# Designing a minibinder around an exposed tryptophan

A tryptophan on one of the target's helices offers a broad aromatic surface, surrounded by charged side chains and flexible-looking loops. The target is an integrase SAM-like N-terminal domain-containing protein from Acidobacteriota, possibly just one domain of it, and the binder is a 68-residue helical miniprotein. Nothing here is measured in a lab: structures and outcomes alike are computed predictions.

Target sequence: MARTIFQTKTSSINRATKAVAATDVSAYCPDLDTWPRSWMGLEKDLPAGEQLLACFRPFIEHLASSTLSRKTIRRHVDNLWMLGGEIIRGLHYDPSLRKMPADRLLRNVIHEDGGPLVHNGSEEQQRSFDSTCRKFHRFLTQSQR

Starting binder: SKVDYLISFLKDKPPILAKEHGFNKEELRKFFKEQLKNLAPIFRLTDEEVSLILKELEKSIEKLEEQQ

Computed backbone of the complex, before any changes:
């Protein structure tokens, strides 16, 4: 896919693209800042949740600026909430993880082939979830080179 | 579905919160009502879907009483 960095010469096109990108996240996630509280079981889950949201935000911006359909972006965003939910629920089963930085927690659970097992999810839900996790893993890998 | 996943996600919490963190049943009900206030806009849940989720969670909370 040709990136916007090859937009040559027209500032009006860049302004229009920027304006669309700036509003797209709020169209898909108007309540993004509430995700940490929606994940928490205990108040001590909030710091990890806030850090995890900070990891998610650049990827959500990436999805919102992509050529994916609105329905597909919505599905990925819902799957990202589920990813955060699974990570935060994991802190209850292994409290030592509460000391780990959120970016490390994230990199431990997503990989080239997908993400964690979604509890009681159907095979179809798991496949959809893993697709989102593969995209996120690629995004993080490309962003970190 | 999103409703089925949310029921599954939330049903894990009553045993952990009650047994390991001392929540009584009323504290659990209050916790889940607050959780649904946060989840409803995130997942665009209808009032009917919220009621269904809370009804299923009440079954999980009531099972804790039977284990005393």
């Amino acid at each position: 896919m040709a990136r916007t960095i090859f937009q040559t010469k027209t500032s009006s096109i860049n302004r229009a693209t920027k304006a669309v990108a700036a509003t797209d996240v709020s169209a898909y996630c108007p309540d993004l800042d509430t995700w940490p509280r929606s994940w928490m079981g205990l108040e001590k889950d909030l710091p990890a949740g806030e850090q995890l949201l900070a990891c998610f935000r650049p990827f959500i911006e990436h999805l919102a600026s992509s050529t994916l359909s609105r329905k597909t972006i919505r599905r990925h965003v819902d799957n990202l909430w589920m990813l955060g939910g699974e990570i935060i629920r994991g802190l209850h089963y292994d409290p030592s993880l509460r000391k780990m930085p959120a970016d490390r927690l994230l990199r431990n659970v997503i990989h080239e082939d997908g993400g964690p097992l979604v509890h009681n999810g159907s095979e179809e839900q798991q496949r959809s979830f893993d697709s989102t996790c593969r995209k996120f893993h690629r995004f993080l890998t490309q962003s970190q080179r | 579905s999103k409703v089925d996943y949310l029921i599954s996600f939330l049903k894990d919490k009553p045993p952990i919160l009650a047994k390991e963190h001392g929540f009584n049943k009323e504290e659990l009900r209050k916790f889940f009502k607050e959780q649904l206030k946060n989840l409803a806009p995130i997942f665009r849940l209808t009032d009917e879907e919220v009621s269904l989720i809370l009804k299923e969670l009440e079954k999980s909370i009531e099972k804790l009483e039977e284990q005393q």

That tryptophan is the target's Trp81. The binder meets it with Tyr5, Leu6 and Phe9 from helix 1, and Leu39, Ile42 and Phe43 from helix 2. Each variant below is made from the best design so far and compared with it.

## L6Q, K13H and F43I

What happens when both helices change at once?

Result: The variant scores far below the starting design, with no reliable pose predicted. The binder's Leu6 and Phe43 both lay against the target's Trp81, while Lys13 only grazed the target. A polar glutamine and a smaller isoleucine may weaken the hydrophobic core, though the three effects cannot be separated.

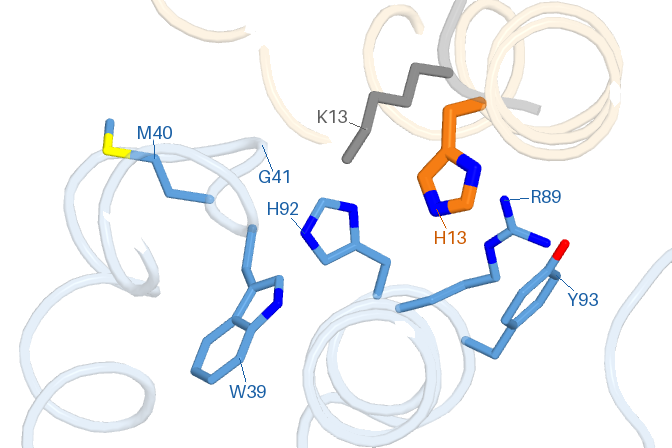
K13H near the target's Trp39, Met40 and Gly41, with the old side chain gray, the new one orange and target residues blue. The close-ups each come from a single predicted structure, whose polar contacts are dashed; some don't hold up in repeat predictions, and the text doesn't count them.

## F31W

Does a larger ring matter in helix 2?

Result: The mutation is computed to be neutral. Tryptophan rests on the target's Gly41 just as phenylalanine did, so the extra bulk seems to find no use.

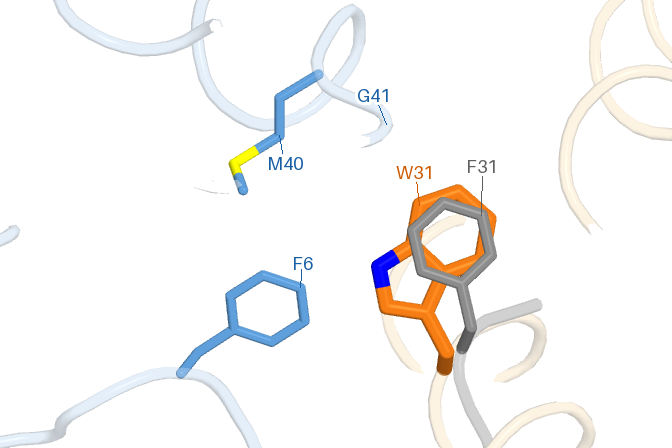
F31W with the target's Phe6, Met40 and Gly41.

## D12S

What does a negative charge in helix 1 contribute?

Result: This variant scores about level with the start. Serine gives up the salt bridge to the target's Arg89, while the binder's Gln35 gains a hydrogen bond to the target's Arg37 backbone. The bridge appears dispensable, as exposed ion pairs often are.

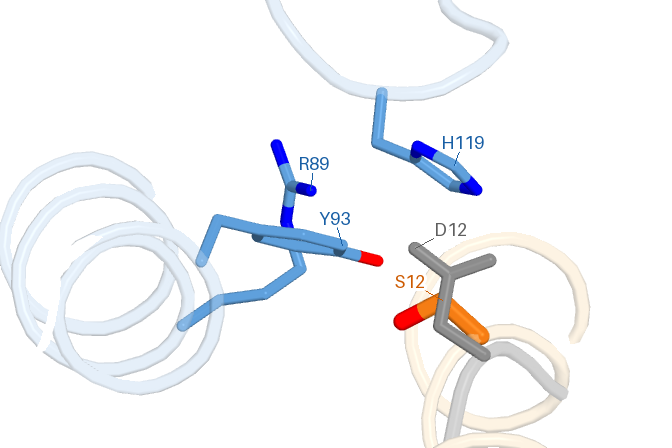
D12S with the target's Arg89, Tyr93 and His119.

## L17V, F31M and L39I

Can hydrophobic residues in helices 1 and 2 be exchanged for others?

Result: Together they make little computed difference. Val17 shifts from the target's Leu42 to Gly41, which Met31 now only brushes. Ile39 keeps the contact with the target's Trp81 and adds Ser38, so the core stays covered.

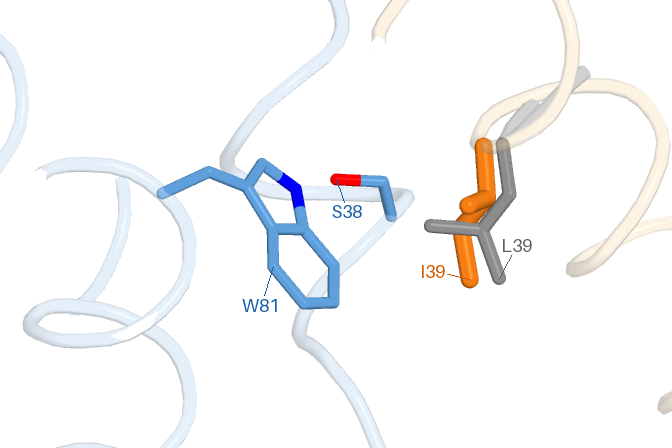
L39I with the target's Ser38 and Trp81.

## Q35P

How does proline fare within helix 2?

Result: It is computed to be unfavorable. The binder's Gln35 made hydrogen bonds to the backbone of the target's Ser38 and Met40, and proline holds no lasting contact. Losing those bonds, straining the helix or both could explain the drop.

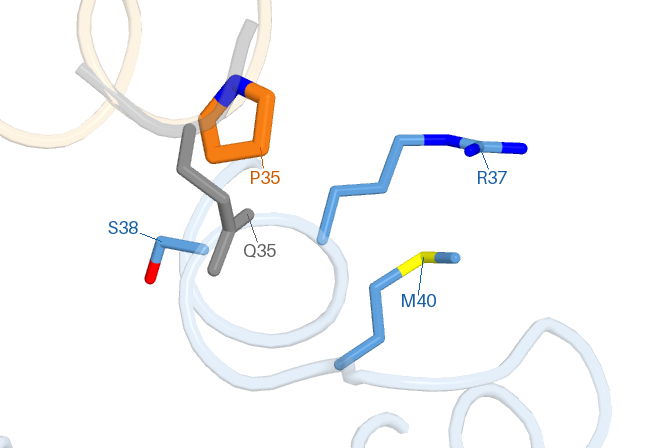
Q35P with the target's Arg37, Ser38 and Met40.

## I42M

Can methionine stand in for isoleucine in helix 2?

Result: The variant scores far below the starting design. Both side chains sit against the target's Trp35 and Trp81, so the contacts alone do not explain the loss.

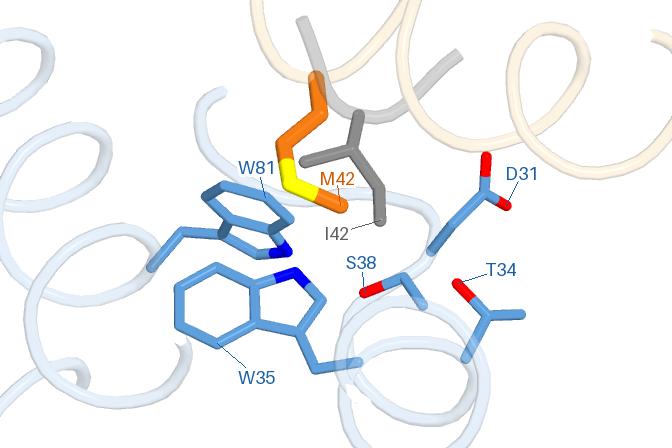
I42M with the target's Trp35, Trp81 and nearby residues.

## F9V, N38F and P41I

What follows from a smaller residue in helix 1 and two hydrophobic substitutions in helix 2?

Result: The combination is computed to be strongly unfavorable. Val9 loses the phenylalanine's contacts with the target's Trp81, Gly85 and Arg89. Phe38 extends from the target's Ser38 to Thr34 and Arg37, and Ile41 settles on Asp31. The missing ring at position 9 is a plausible cause, but it is not tested alone.

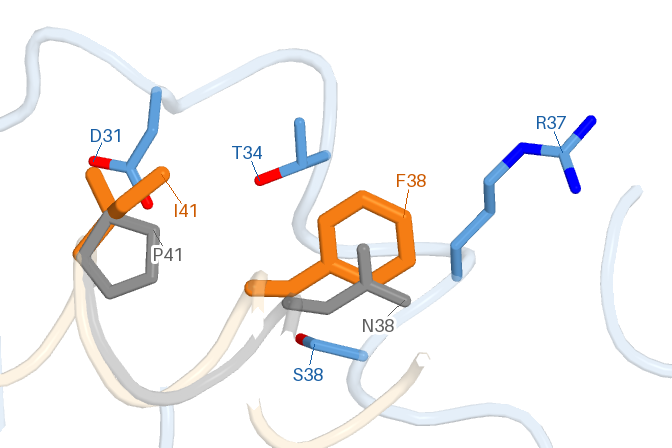
N38F and P41I with the target's Asp31, Thr34, Arg37 and Ser38.

## P41K

What does lysine do at this helix 2 position?

Result: The outcome is essentially unchanged. Lysine leans on the target's Asp31, which proline hardly reached, but no salt bridge appears. Other peripheral contacts come and go, and the starting design remains the best so far.

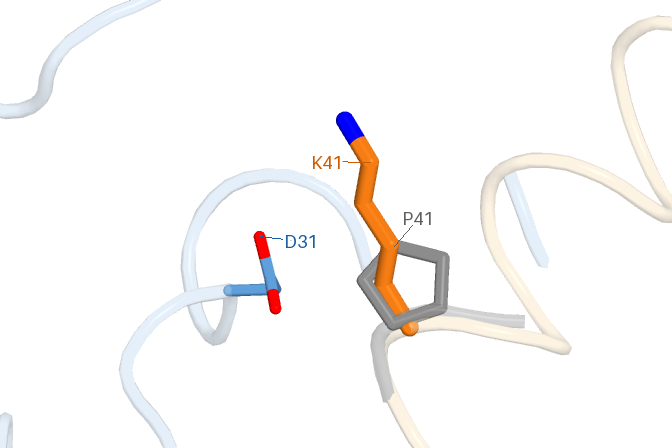
P41K with the target's Asp31.

## P14L

Does replacing a proline in helix 1 matter?

Result: This variant scores above the start and becomes the best design so far. Neither residue holds a contact with the target, though the binder's Ile16 gains one with the target's His92. Leucine suits a helix better than proline, so the benefit may come through the binder's own shape.

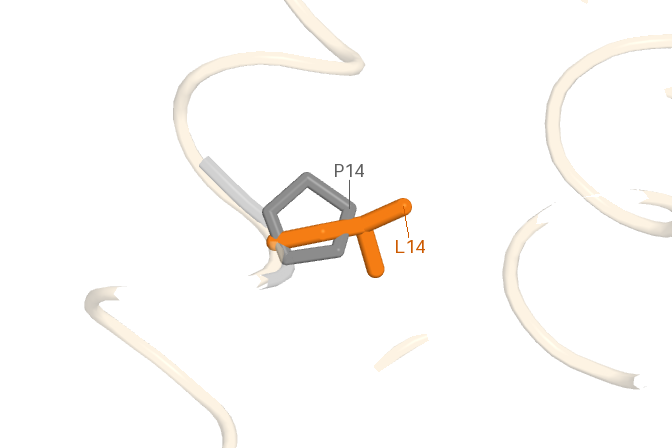
P14L, with no target residue close enough to draw.

## E66A

What about a glutamate in helix 3?

Result: The mutation is computed to be neutral. Neither glutamate nor alanine engages the target from this position.

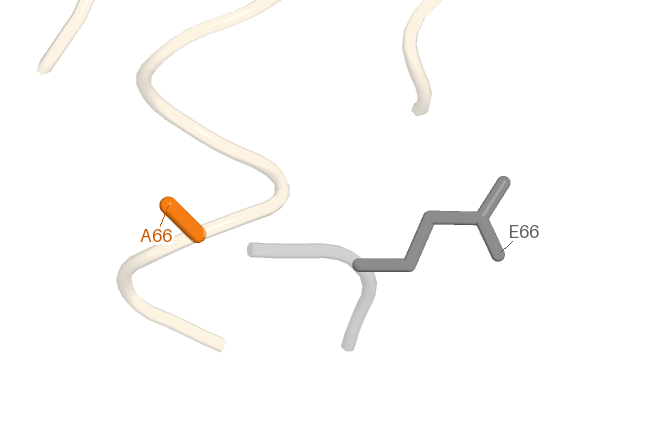
E66A, with the old binder laid onto the new pose and no target residue close enough to draw.

## I42R

How does a positive charge fare at position 42 of helix 2?

Result: It scores on a par with the best design so far. Arginine keeps the contacts with the target's Trp35 and Trp81, adds salt bridges to Asp31 and Asp78, and hydrogen-bonds to the Tyr28 backbone. These polar partners may explain why it is tolerated where methionine was not, although they bring no net gain.

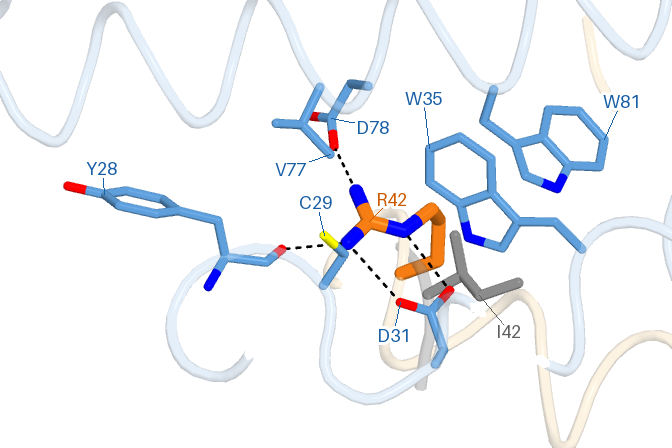
I42R with the target's Tyr28, Asp31, Trp35, Asp78 and Trp81.

## K13R, I42V and R44E

What if mutations in both helices accompany a charge reversal in the loop after helix 2?

Result: The variant falls far below the best design so far. Arg13 preserves lysine's hydrogen bonds to the backbone of the target's Trp39 and Met40. The shorter Val42 keeps the target's Trp35 but loses Trp81, and Glu44 gives up a salt bridge to the target's Asp78. Either loss could contribute.

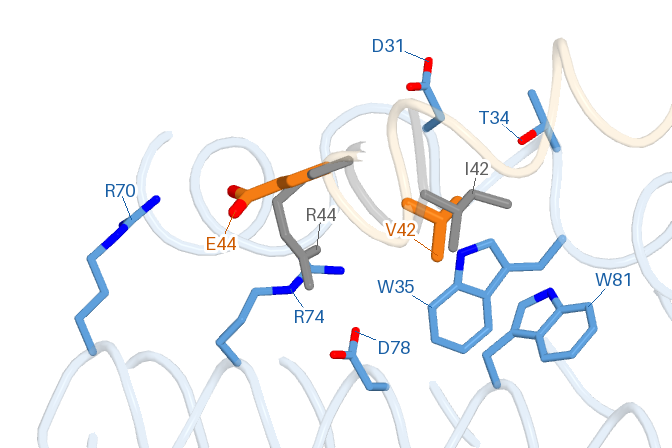
I42V and R44E with the target's Trp35, Arg70, Arg74, Asp78 and Trp81.

## Y5V

Can valine replace an aromatic ring early in helix 1?

Result: The swap is computed to be unfavorable. The binder's Tyr5 spanned the target's Trp81, Met82 and Val118, whereas valine reaches only Met82. This broad hydrophobic patch seems to need a larger side chain.

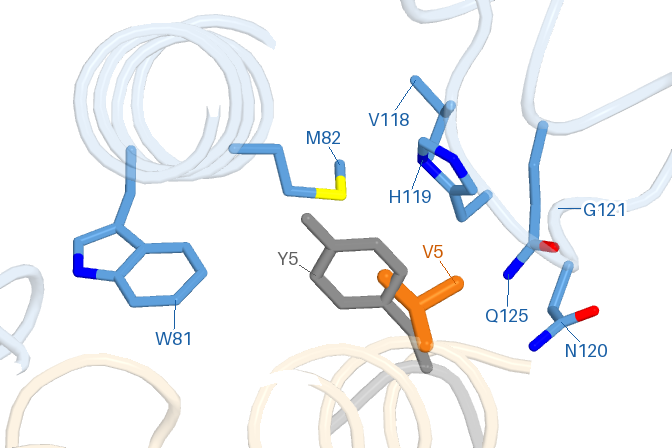
Y5V with the target's Trp81, Met82, Val118 and nearby residues.

## K13H, E27K and N38F

How do one mutation in helix 1 and two in helix 2 combine?

Result: They score above the best design so far, and all three are carried forward. His13 trades hydrogen bonds to the backbone of the target's Trp39 and Met40 for contact with Gly41. Lys27, like the glutamate before it, stays clear of the target. Phe38 covers the target's Thr34, Arg37 and Ser38, where asparagine met only Ser38.

That wider coverage may help, but no mutation is isolated. K13H and N38F each appeared in a low-scoring variant earlier, a reminder that a group's outcome says little about any one member.

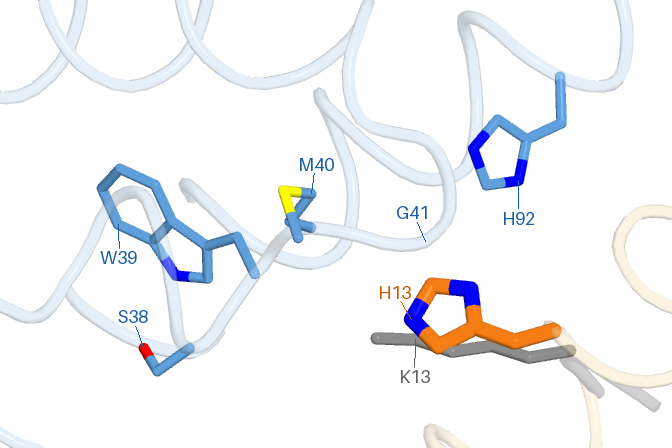
K13H with the target's Ser38, Trp39, Met40, Gly41 and His92.

## F9Y, E20Y and F31D

What do two tyrosines in helix 1 and an aspartate in helix 2 do?

Result: The set is computed to be unfavorable. Tyr9 stays on the target's Trp81 and Gly85 and hydrogen-bonds to the Trp39 backbone, while Tyr20 meets the target's Leu42 as glutamate did. Asp31 loses the contact with the target's Gly41. Since tryptophan and methionine were tolerated there, the charge may be the problem, though the tyrosines cannot be ruled out.

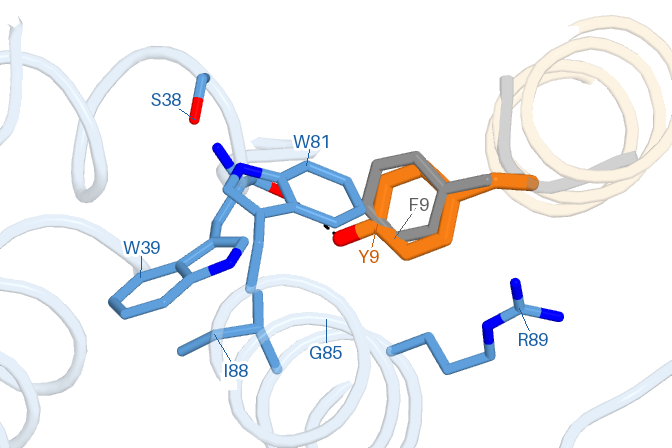
F9Y with the target's Trp39, Trp81, Gly85, Arg89 and nearby residues.

## L28F

Does a larger side chain matter at position 28 of helix 2?

Result: The mutation is computed to be favorable, giving a new best design so far. Neither residue has a lasting target contact, and a few contacts elsewhere disappear. The interface does not explain the gain; better packing within the binder is one possibility.

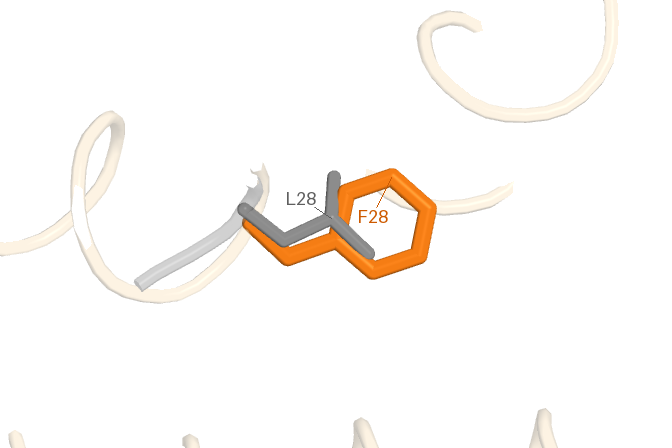
L28F, with no target residue close enough to draw.

## R44E

What does this charge reversal in the loop do on its own?

Result: It scores about the same as the best design so far. Glutamate turns a like-charge encounter with the target's Arg74 into a salt bridge, yet gains nothing overall. This points toward I42V in the earlier three-mutation drop, although the background has changed since.

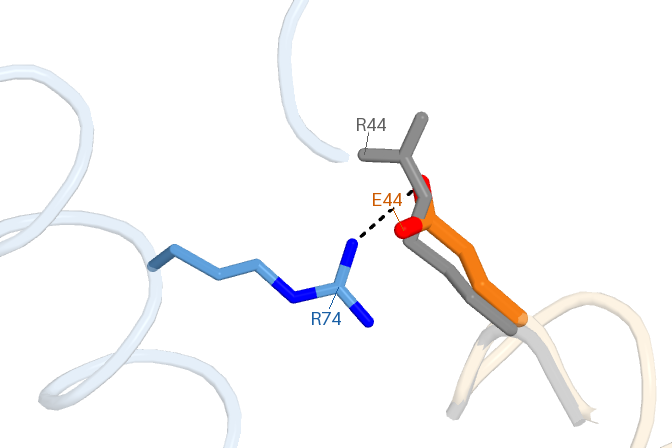
R44E with the target's Arg74.

## S1D

Does a negative charge at the binder's N-terminus matter?

Result: Its computed effect is negligible. Serine and aspartate both only skim the target's Gln125.

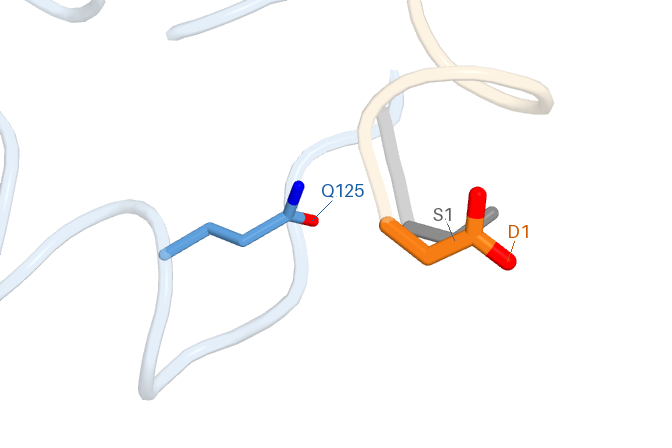
S1D with the target's Gln125.

## The best design

The best design overall carries K13H, P14L, E27K, L28F and N38F. It scores far above the start, and its interface is predicted with confidence.

Final binder: SKVDYLISFLKDHLPILAKEHGFNKEKFRKFFKEQLKFLAPIFRLTDEEVSLILKELEKSIEKLEEQQ

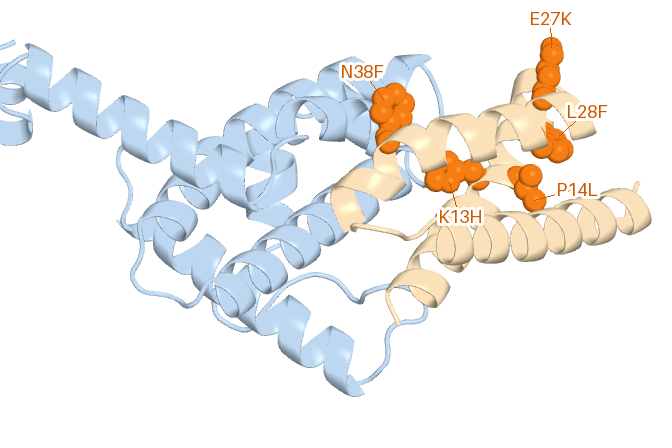
The final complex, with the target pale blue, the binder pale orange and side chains that differ from the start as orange spheres.

## What this target wants from a binder

The predictions favor a hydrophobic cradle around the target's Trp81, built from the binder's Tyr5, Leu6, Phe9, Leu39, Ile42 and Phe43. Position 5 does better with a large ring than with valine, and variants that shrink position 9, 42 or 43 fare poorly, though always alongside other mutations. At position 42 they favor isoleucine or arginine over methionine.

Around that core, they favor glutamine at binder position 35 for hydrogen bonds to the target's backbone, a nonpolar residue at 31 against the target's Gly41, and possibly phenylalanine at 38. Away from the interface, Leu14 and Phe28 each help, perhaps by supporting the fold. Salt bridges at positions 12, 42 and 44 bring no clear predicted benefit. The changes to avoid are proline at 14 or 35, probably aspartate at 31, and smaller or poorly matched side chains against the target's Trp81.